A phenylalanine on one strand of the target sits in the middle of the surface that the starting binder covers. The target is 2-amino-4-hydroxy-6-hydroxymethyldihydropteridine pyrophosphokinase, a folate biosynthesis enzyme, from a Myxococcales bacterium, and the binder is a 71-residue minibinder. Every structure here is a prediction, and every outcome is inferred from those structures rather than measured.

Target sequence: MSYAWFSLGGNVGDVAETFARARRDLRELADSPMRLSGLFASEPVGGPSQAPFLNQVVGFRPRYSPLATLRGLWHIERDHGRDRAAEARWGPRPLDIDILIWPDTVLFDPQLTLPHPRLAQRRFVLVPLVSVDPELPVPGLGRSVSALLADCKDPHWVKALPA

Starting binder: MRPTRRELRRAVRIIERAVARARAEGADPVLVQFFENNRHLVARQLVEQGRSAREIARFAADLLDPRRRRR

Predicted complex (target, then binder):
């Protein structure tokens, strides 16, 4: 029984609370208990004018196909963006949810490539993935997430936050 | 739709050329290796989706270019 892995990202408002609410919604897509990394802070990729991101990876056995799951993720992202948009003050930040790895699956589709095509270039997902399962295999590549992290050339910092 | 052997060979060659070009242009070596390892699977999936030779070439080129994310 194999898990699909997802990333949560955000950098505005009470991001940890947003992640908790998003994880609650993600349970509707899961056919197993969820595995979670801790929270990580990461350097924003858009320049120095942004607050650091929080990142977390979540794993579960998917209930639905990759494309159906992707549509569910779009609804979750919109719901939490819409909740933040109802706040009239300084604009809510979006919740970003990506599918990183699907069990034993390599998919090339206009809407979804699996494993995530930028996985090997993103320390902010590799570091949390290694924290939960350094030997996690990446389908179609013959390498573990720890091997990918060792070779990763992404210069952006990532640090674990205290539990 | 079931692809013919000829259609699959053509698609594989297109992907192999895209991989070779991406490698020569300094694309991410992990992504290059991923396409090379899976060239037959990529070819089958794209042909089964009804994509033309031009569309297959564009798909591979776009995905191997790290400056492009979504479309």
């Amino acid at each position: 029984m194999s898990y699909a892995w997802f990333s949560l990202g955000g950098n505005v408002g009470d991001v940890a609370e947003t992640f908790a609410r998003a994880r609650r919604d993600l349970r509707e897509l899961a056919d197993s208990p969820m595995r979670l990394s801790g929270l990580f802070a990461s350097e924003p990729v858009g320049g120095p004018s942004q607050a650091p991101f929080l990142n977390q990876v979540v794993g579960f056995r998917p209930r639905y196909s990759p494309l159906a799951t992707l549509r569910g993720l779009w609804h979750i992202e919109r719901d939490h963006g819409r909740d933040r948009a109802a706040e009239a003050r300084w604009g809510p930040r979006p919740l970003d949810i990506d599918i990183l790895i699907w069990p034993d699956t390599v998919l090339f589709d206009p809407q979804l490539t699996l494993p995530h095509p930028r996985l090997a270039q993103r320390r902010f997902v590799l570091v949390p993935l290694v924290s939960v399962d350094p030997e996690l295999p990446v389908p179609g590549l013959g390498r573990s997430v720890s091997a990918l992290l060792a070779d990763c050339k992404d210069p952006h910092w990532v640090k674990a936050l205290p539990a | 739709m079931r692809p013919t052997r000829r259609e699959l060979r053509r698609a594989v060659r297109i992907i192999e050329r895209a991989v070779a070009r991406a490698r020569a242009e300094g694309a991410d070596p992990v992504l290059v290796q991923f396409f090379e390892n899976n060239r037959h699977l990529v070819a089958r999936q794209l042909v089964e989706q009804g994509r033309s030779a031009r569309e297959i070439a564009r798909f591979a080129a776009d995905l191997l270019d790290p400056r492009r994310r979504r479309r």

That phenylalanine is the target's F108, initially met by binder residues F34, F35, V42 and F59. Binder Q45 and Q49 hydrogen-bond to its backbone, and the binder's tail runs past the target's R118. All mutations are in the binder, and each round is compared with the working design, the best so far.

Round 1 tries V42I+L63F, and the design ranks lower. Before, V42 in helix 2 rests on the target's F108 and L63 in helix 3 on its P117; afterwards the model cannot place the binder with confidence. Both side chains grow, so crowding is plausible, but neither can be singled out.

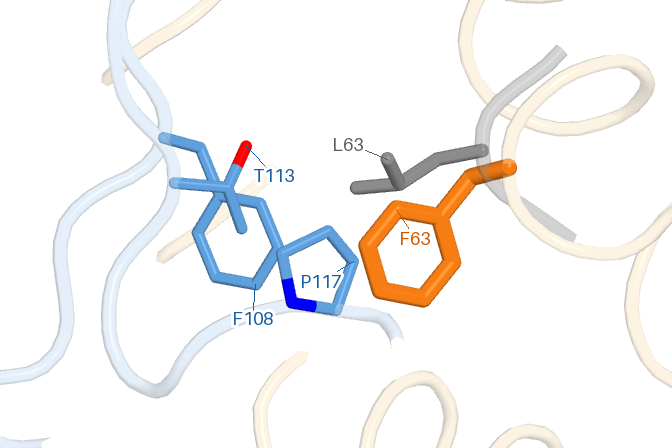
L63F beside target F108, T113 and P117, with the old side chain in gray, the new one in orange and the target in blue. In every panel, a dashed line is a polar contact in that particular model; a bond that most other predictions lack is treated as absent in the text.

In round 2, P66Q leaves predicted binding unchanged. The tail proline has no lasting contact, while glutamine hydrogen-bonds to the target's Q121. An exposed bond like this may do little more than replace one with water.

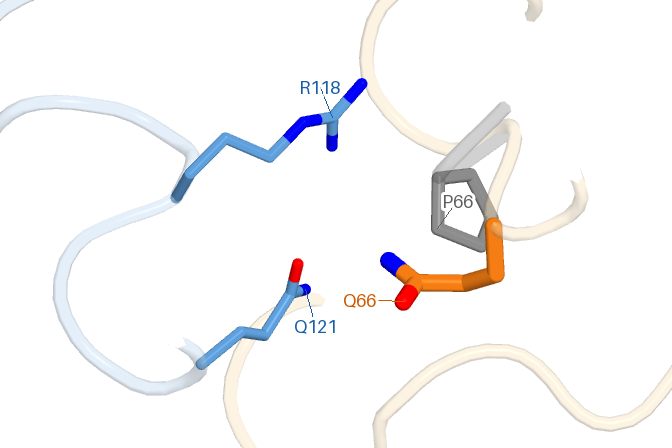
P66Q with target R118 and Q121.

V30L, in round 3, is expected to be a weaker binder. The helix 2 valine nestles among the target's A120, L141 and L148, and with leucine no reliable pose emerges. The patch is hydrophobic but may lack room for a longer side chain.

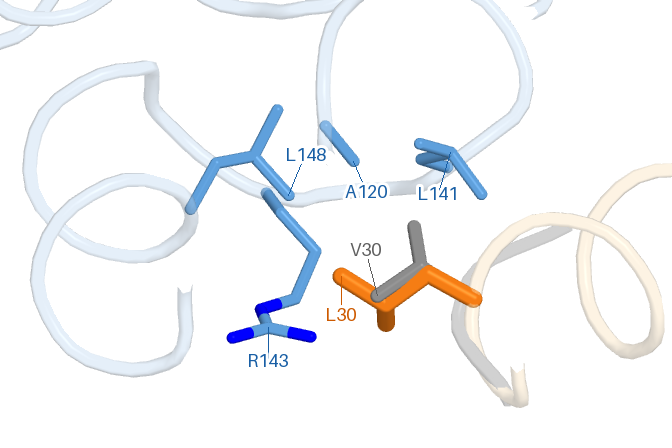
V30L with target A120, L141 and L148.

Round 4 reverses the terminal charge with R71E, and the ranking holds level. The arginine has no steady partner here, and glutamate only grazes the target's R122. Binder R68 also comes near the target's R118, pairing like charges.

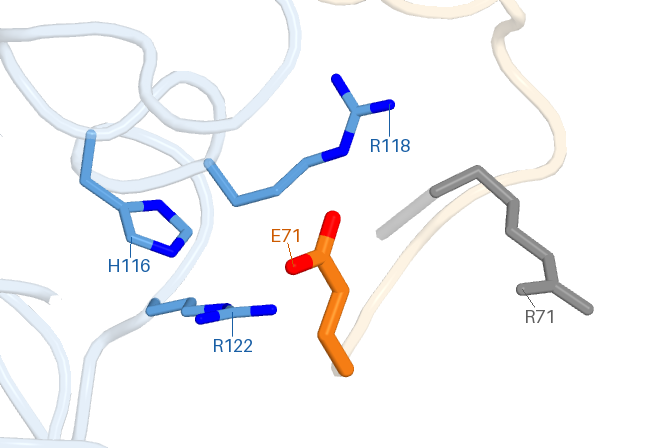
R71E near target R118 and R122, with the old binder laid onto the new pose.

With R51L in round 5, predicted binding is improved. Both residues, in the loop after helix 2, lie against the target's P110. Leucine probably suits the nonpolar proline ring better than a flexible, charged arginine does. R51L enters the working design.

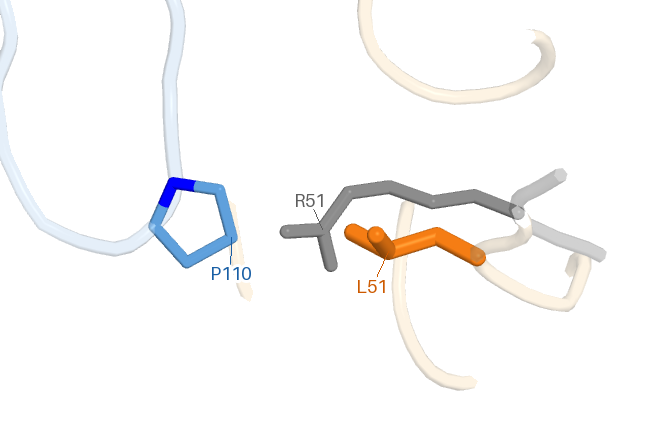
R51L with target P110.

Round 6 brings V30M, and the modelled interaction gets weaker. Valine's contacts with the target's A120 and L141 give way to an uncertain pose. Methionine is more pliable than leucine yet fares similarly, which again suggests limited space.

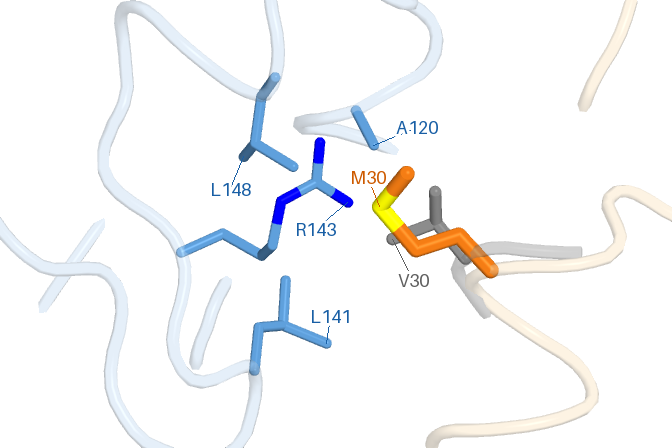
V30M with target A120, L141 and L148.

L63Q+R70P ranks higher in round 7. Glutamine trades leucine's nonpolar contacts with the target's T113 and P117 for a hydrogen bond to T113, keeping the backbone bond to target R118. In the tail, proline gives up arginine's salt bridge to target D154 and its bonds to H156 and R122, and merely brushes R122. A polar partner for threonine or a stiffer tail could explain the gain, but the two are not separated. Both mutations are carried forward.

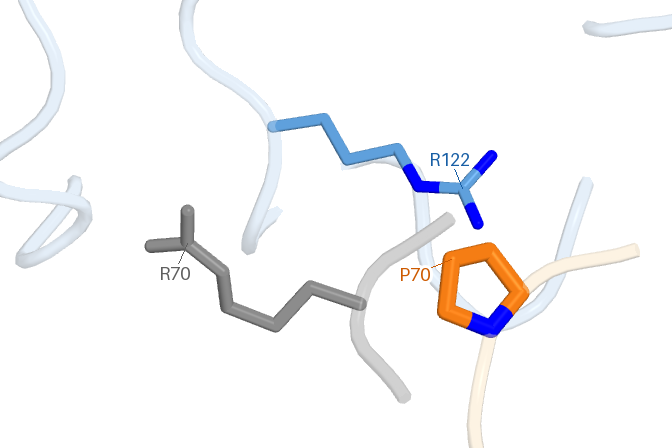
R70P near target R122, with the old binder laid onto the new pose.

D62L makes no appreciable difference to predicted binding in round 8. Aspartate and leucine alike only skim the target's R118 from helix 3, so the new hydrophobic group has little to bury. A backbone bond from binder R68 to R118 also appears.

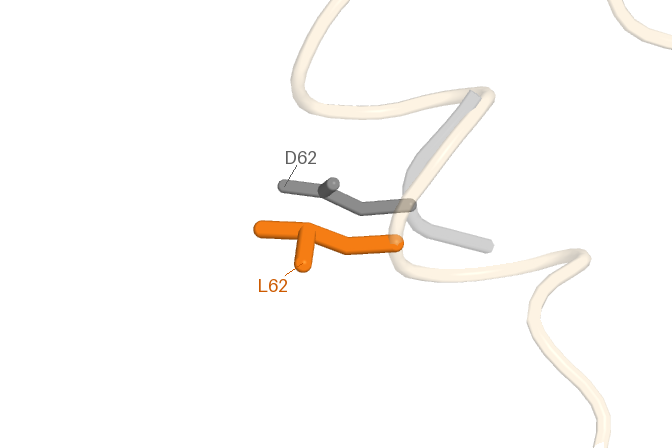
D62L, with no target residue close enough to be drawn.

Round 9 tests V42A, and the modelled interaction gets much stronger. Alanine still touches the target's F108, and more of helix 2 joins in: binder N38 meets target V106, L46 meets F108, and Q49 meets D109. Removing valine's branch may let the helix settle better along the strand, and alanine also favors helical structure. The working design takes on V42A.

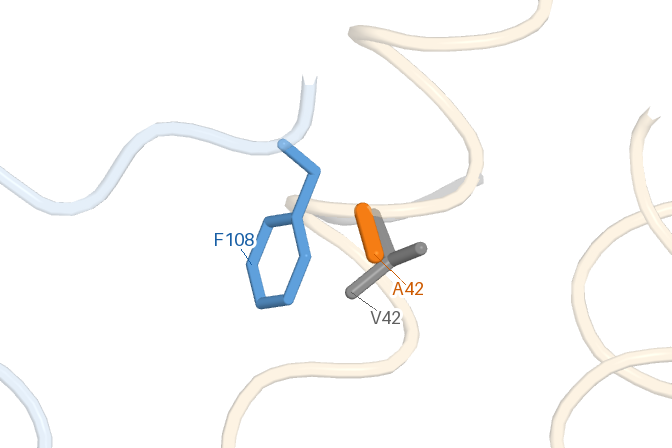
V42A with target F108.

After F35E+D62G in round 10, the design is far less likely to bind, by the model. F35 lies against the target's F108, which glutamate hardly reaches, and binder L31 and L46 lose their contacts with target P117 and F108. New contacts, including a backbone bond from G62 to target R118, do not compensate. Replacing an aromatic partner of F108 with a charge is a likely cause, though glycine may also loosen helix 3.

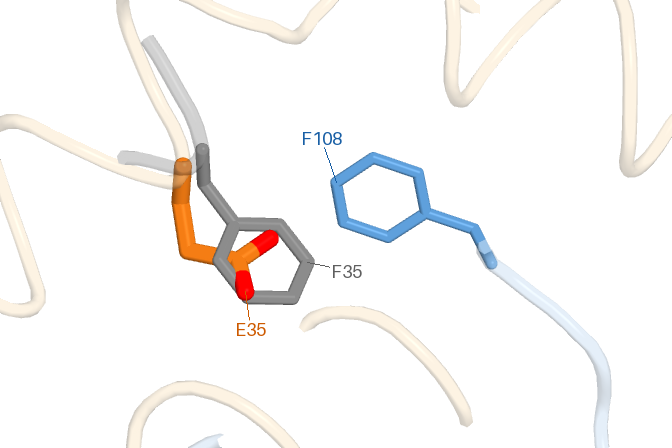
F35E with target F108.

Round 11, D28E+R68N, ranks about the same. Either acid at loop position 28 leans on the target's Q121. Asparagine removes the like-charge pairing with target R118 but also most of the contact, so the effects may offset each other.

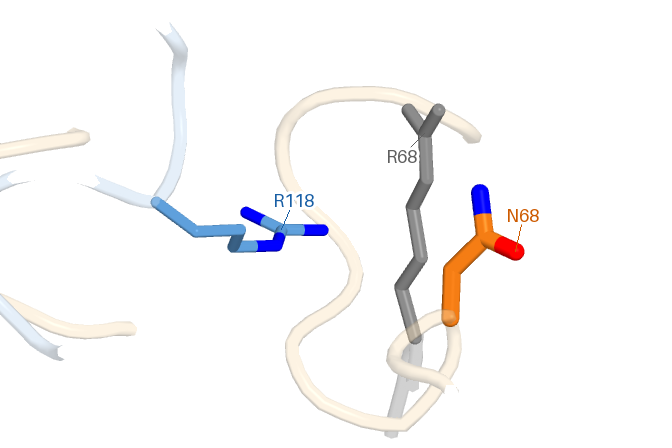
R68N with target R118.

Predicted binding is reduced by L51G+Q63M in round 12. Glycine leaves the target's P110 without its leucine partner. Methionine touches target P117 and keeps the backbone bond to R118, but cannot replace glutamine's bond to T113. Either loss could be responsible.

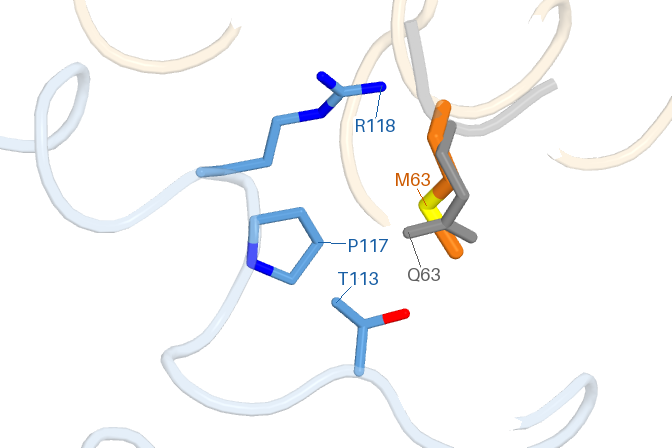
Q63M with target T113, P117 and R118.

In round 13, L46E+R68Y is expected to be a much weaker binder. L46 in helix 2 covers part of the target's F108, whereas glutamate makes only glancing contact, and binder N38 loses target V106. Tyrosine exchanges arginine's side-chain contact with target R118 for a backbone bond. A carboxylate beside F108 and near the target's acidic D109 is the likelier culprit, although it is not tested alone.

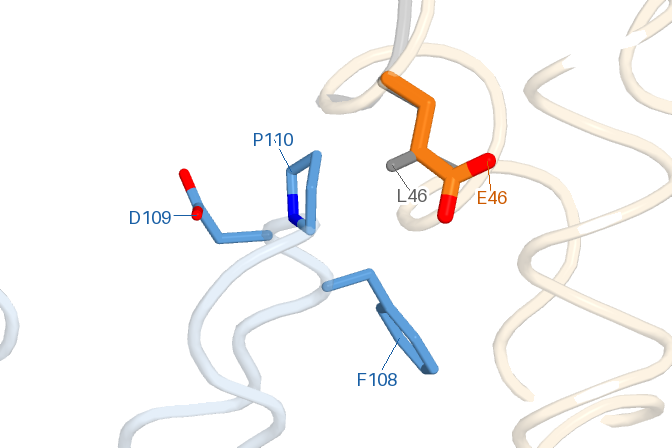
L46E with target F108, D109 and P110.

V30A keeps the ranking steady in round 14. Alanine makes lighter contact than valine with the target's A120 and L141. Binder F34 gains target T113, while Q49 loses its hold on F108 and D109. Position 30 appears to tolerate shrinking better than growing.

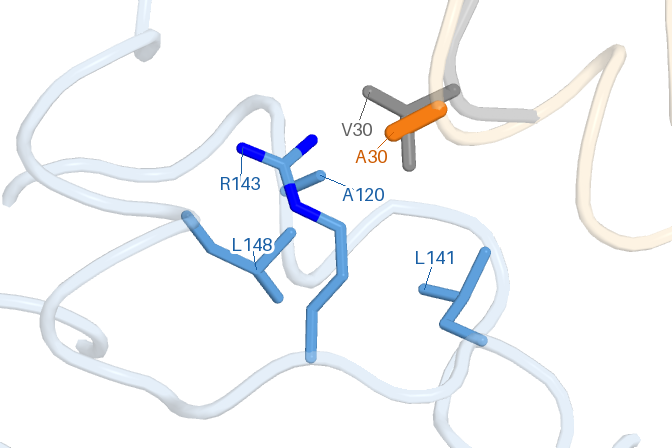
V30A with target A120, L141 and L148.

Round 15 introduces L31R+L51V, and predicted binding is sharply reduced. Arginine retains leucine's contact from helix 2 to the target's P117, adds a bond to its backbone and reaches target Q121, while valine still meets target P110. However, binder Q49 loses target D109, and Q63 loses its backbone bond to R118. A charge close to the target's R118 may be unfavorable, but the shorter residue at 51 could share the blame.

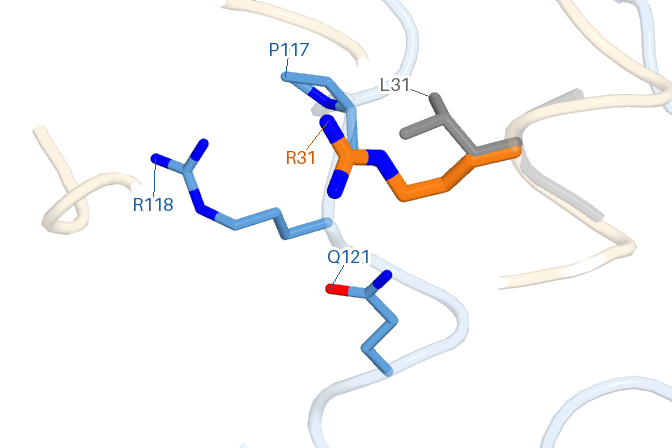
L31R with target P117, R118 and Q121.

R71W, in round 16, ranks neither higher nor lower. The terminal arginine by now lies against the target's F53 and F124, and tryptophan settles on target R122 instead. Such easy swapping of partners suggests that the tip of the tail contributes little.

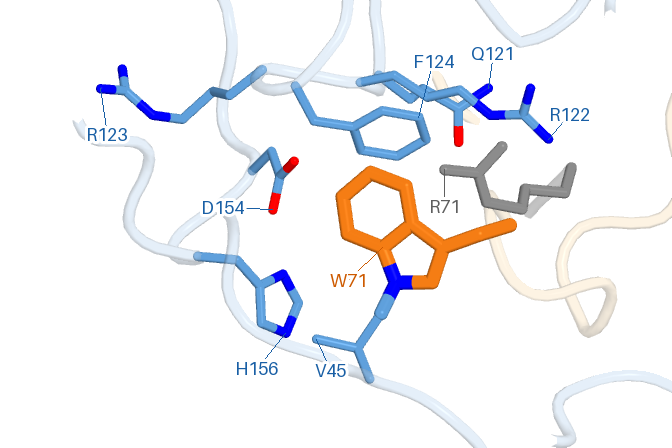
R71W with target R122, F124 and H156.

Round 17 removes a charge with D28N, leaving the modelled interaction much as it was. Asparagine has nearly the shape of aspartate and keeps the contact with the target's Q121, so the charge seems dispensable.

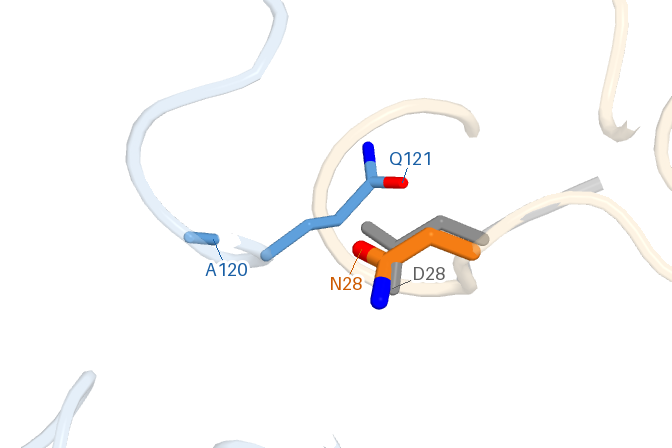
D28N with target A120 and Q121.

With A42M in round 18, predicted binding is unchanged. Methionine touches the target's F108 just as alanine does, so small size alone cannot explain alanine's advantage over valine. Alanine and methionine both suit helices and lack the branch near the backbone that valine and isoleucine carry, which may be what matters.

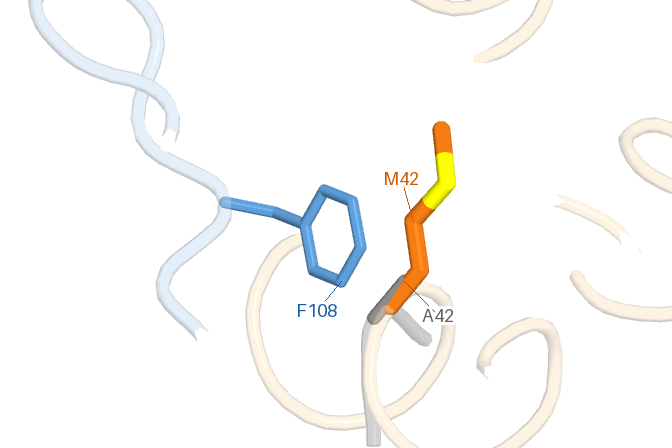
A42M with target F108.

R69A ranks level with the working design in round 19. Arginine has only a faint contact with the target's R122, and alanine instead meets target W90. The tail changes partners with no evident benefit.

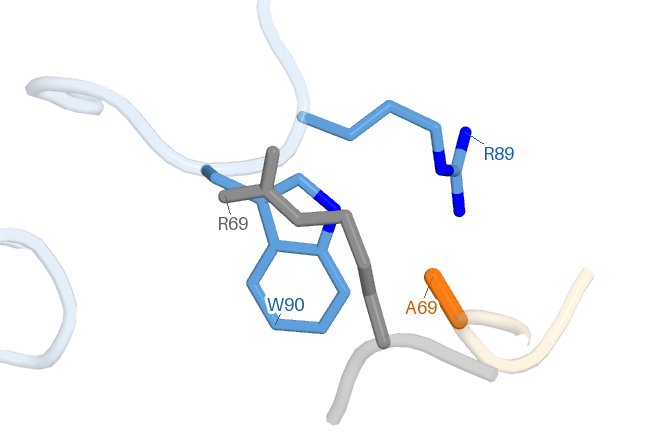
R69A with target R89 and W90.

The best design overall is the one from round 9, carrying V42A+R51L+L63Q+R70P. It ranks far higher than the start, and its predicted interface is confident.

Final binder: MRPTRRELRRAVRIIERAVARARAEGADPVLVQFFENNRHLAARQLVEQGLSAREIARFAADQLDPRRRPR

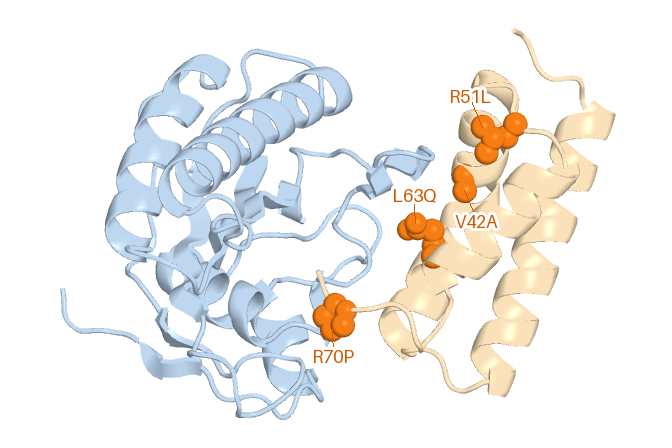
The final complex, with the target in pale blue, the binder in pale orange and the side chains that differ from the start as orange spheres.

The predictions favor a binder that surrounds the target's F108 with nonpolar side chains: phenylalanines at 34, 35 and 59, leucine at 46, and alanine or methionine rather than valine at 42. Polar residues in the favored design serve specific partners, with Q45 and Q49 bonding to the target backbone at V106 and F108, N38 to the backbone of G140, and Q63 to T113. Around this core, the model prefers leucine over arginine at 51 against target P110, and valine or alanine at 30 against target A120 and L141.

Longer side chains at 30 are best avoided. So, probably, are charges at 31, 35 and 46, though each of those large predicted losses comes with a second mutation. Binder positions 28, 62, 66, 68, 69 and 71 all accept substitutions with little predicted effect, so the model gives more reason to refine the fit around the target's F108 and P110 than to add contacts along the tail.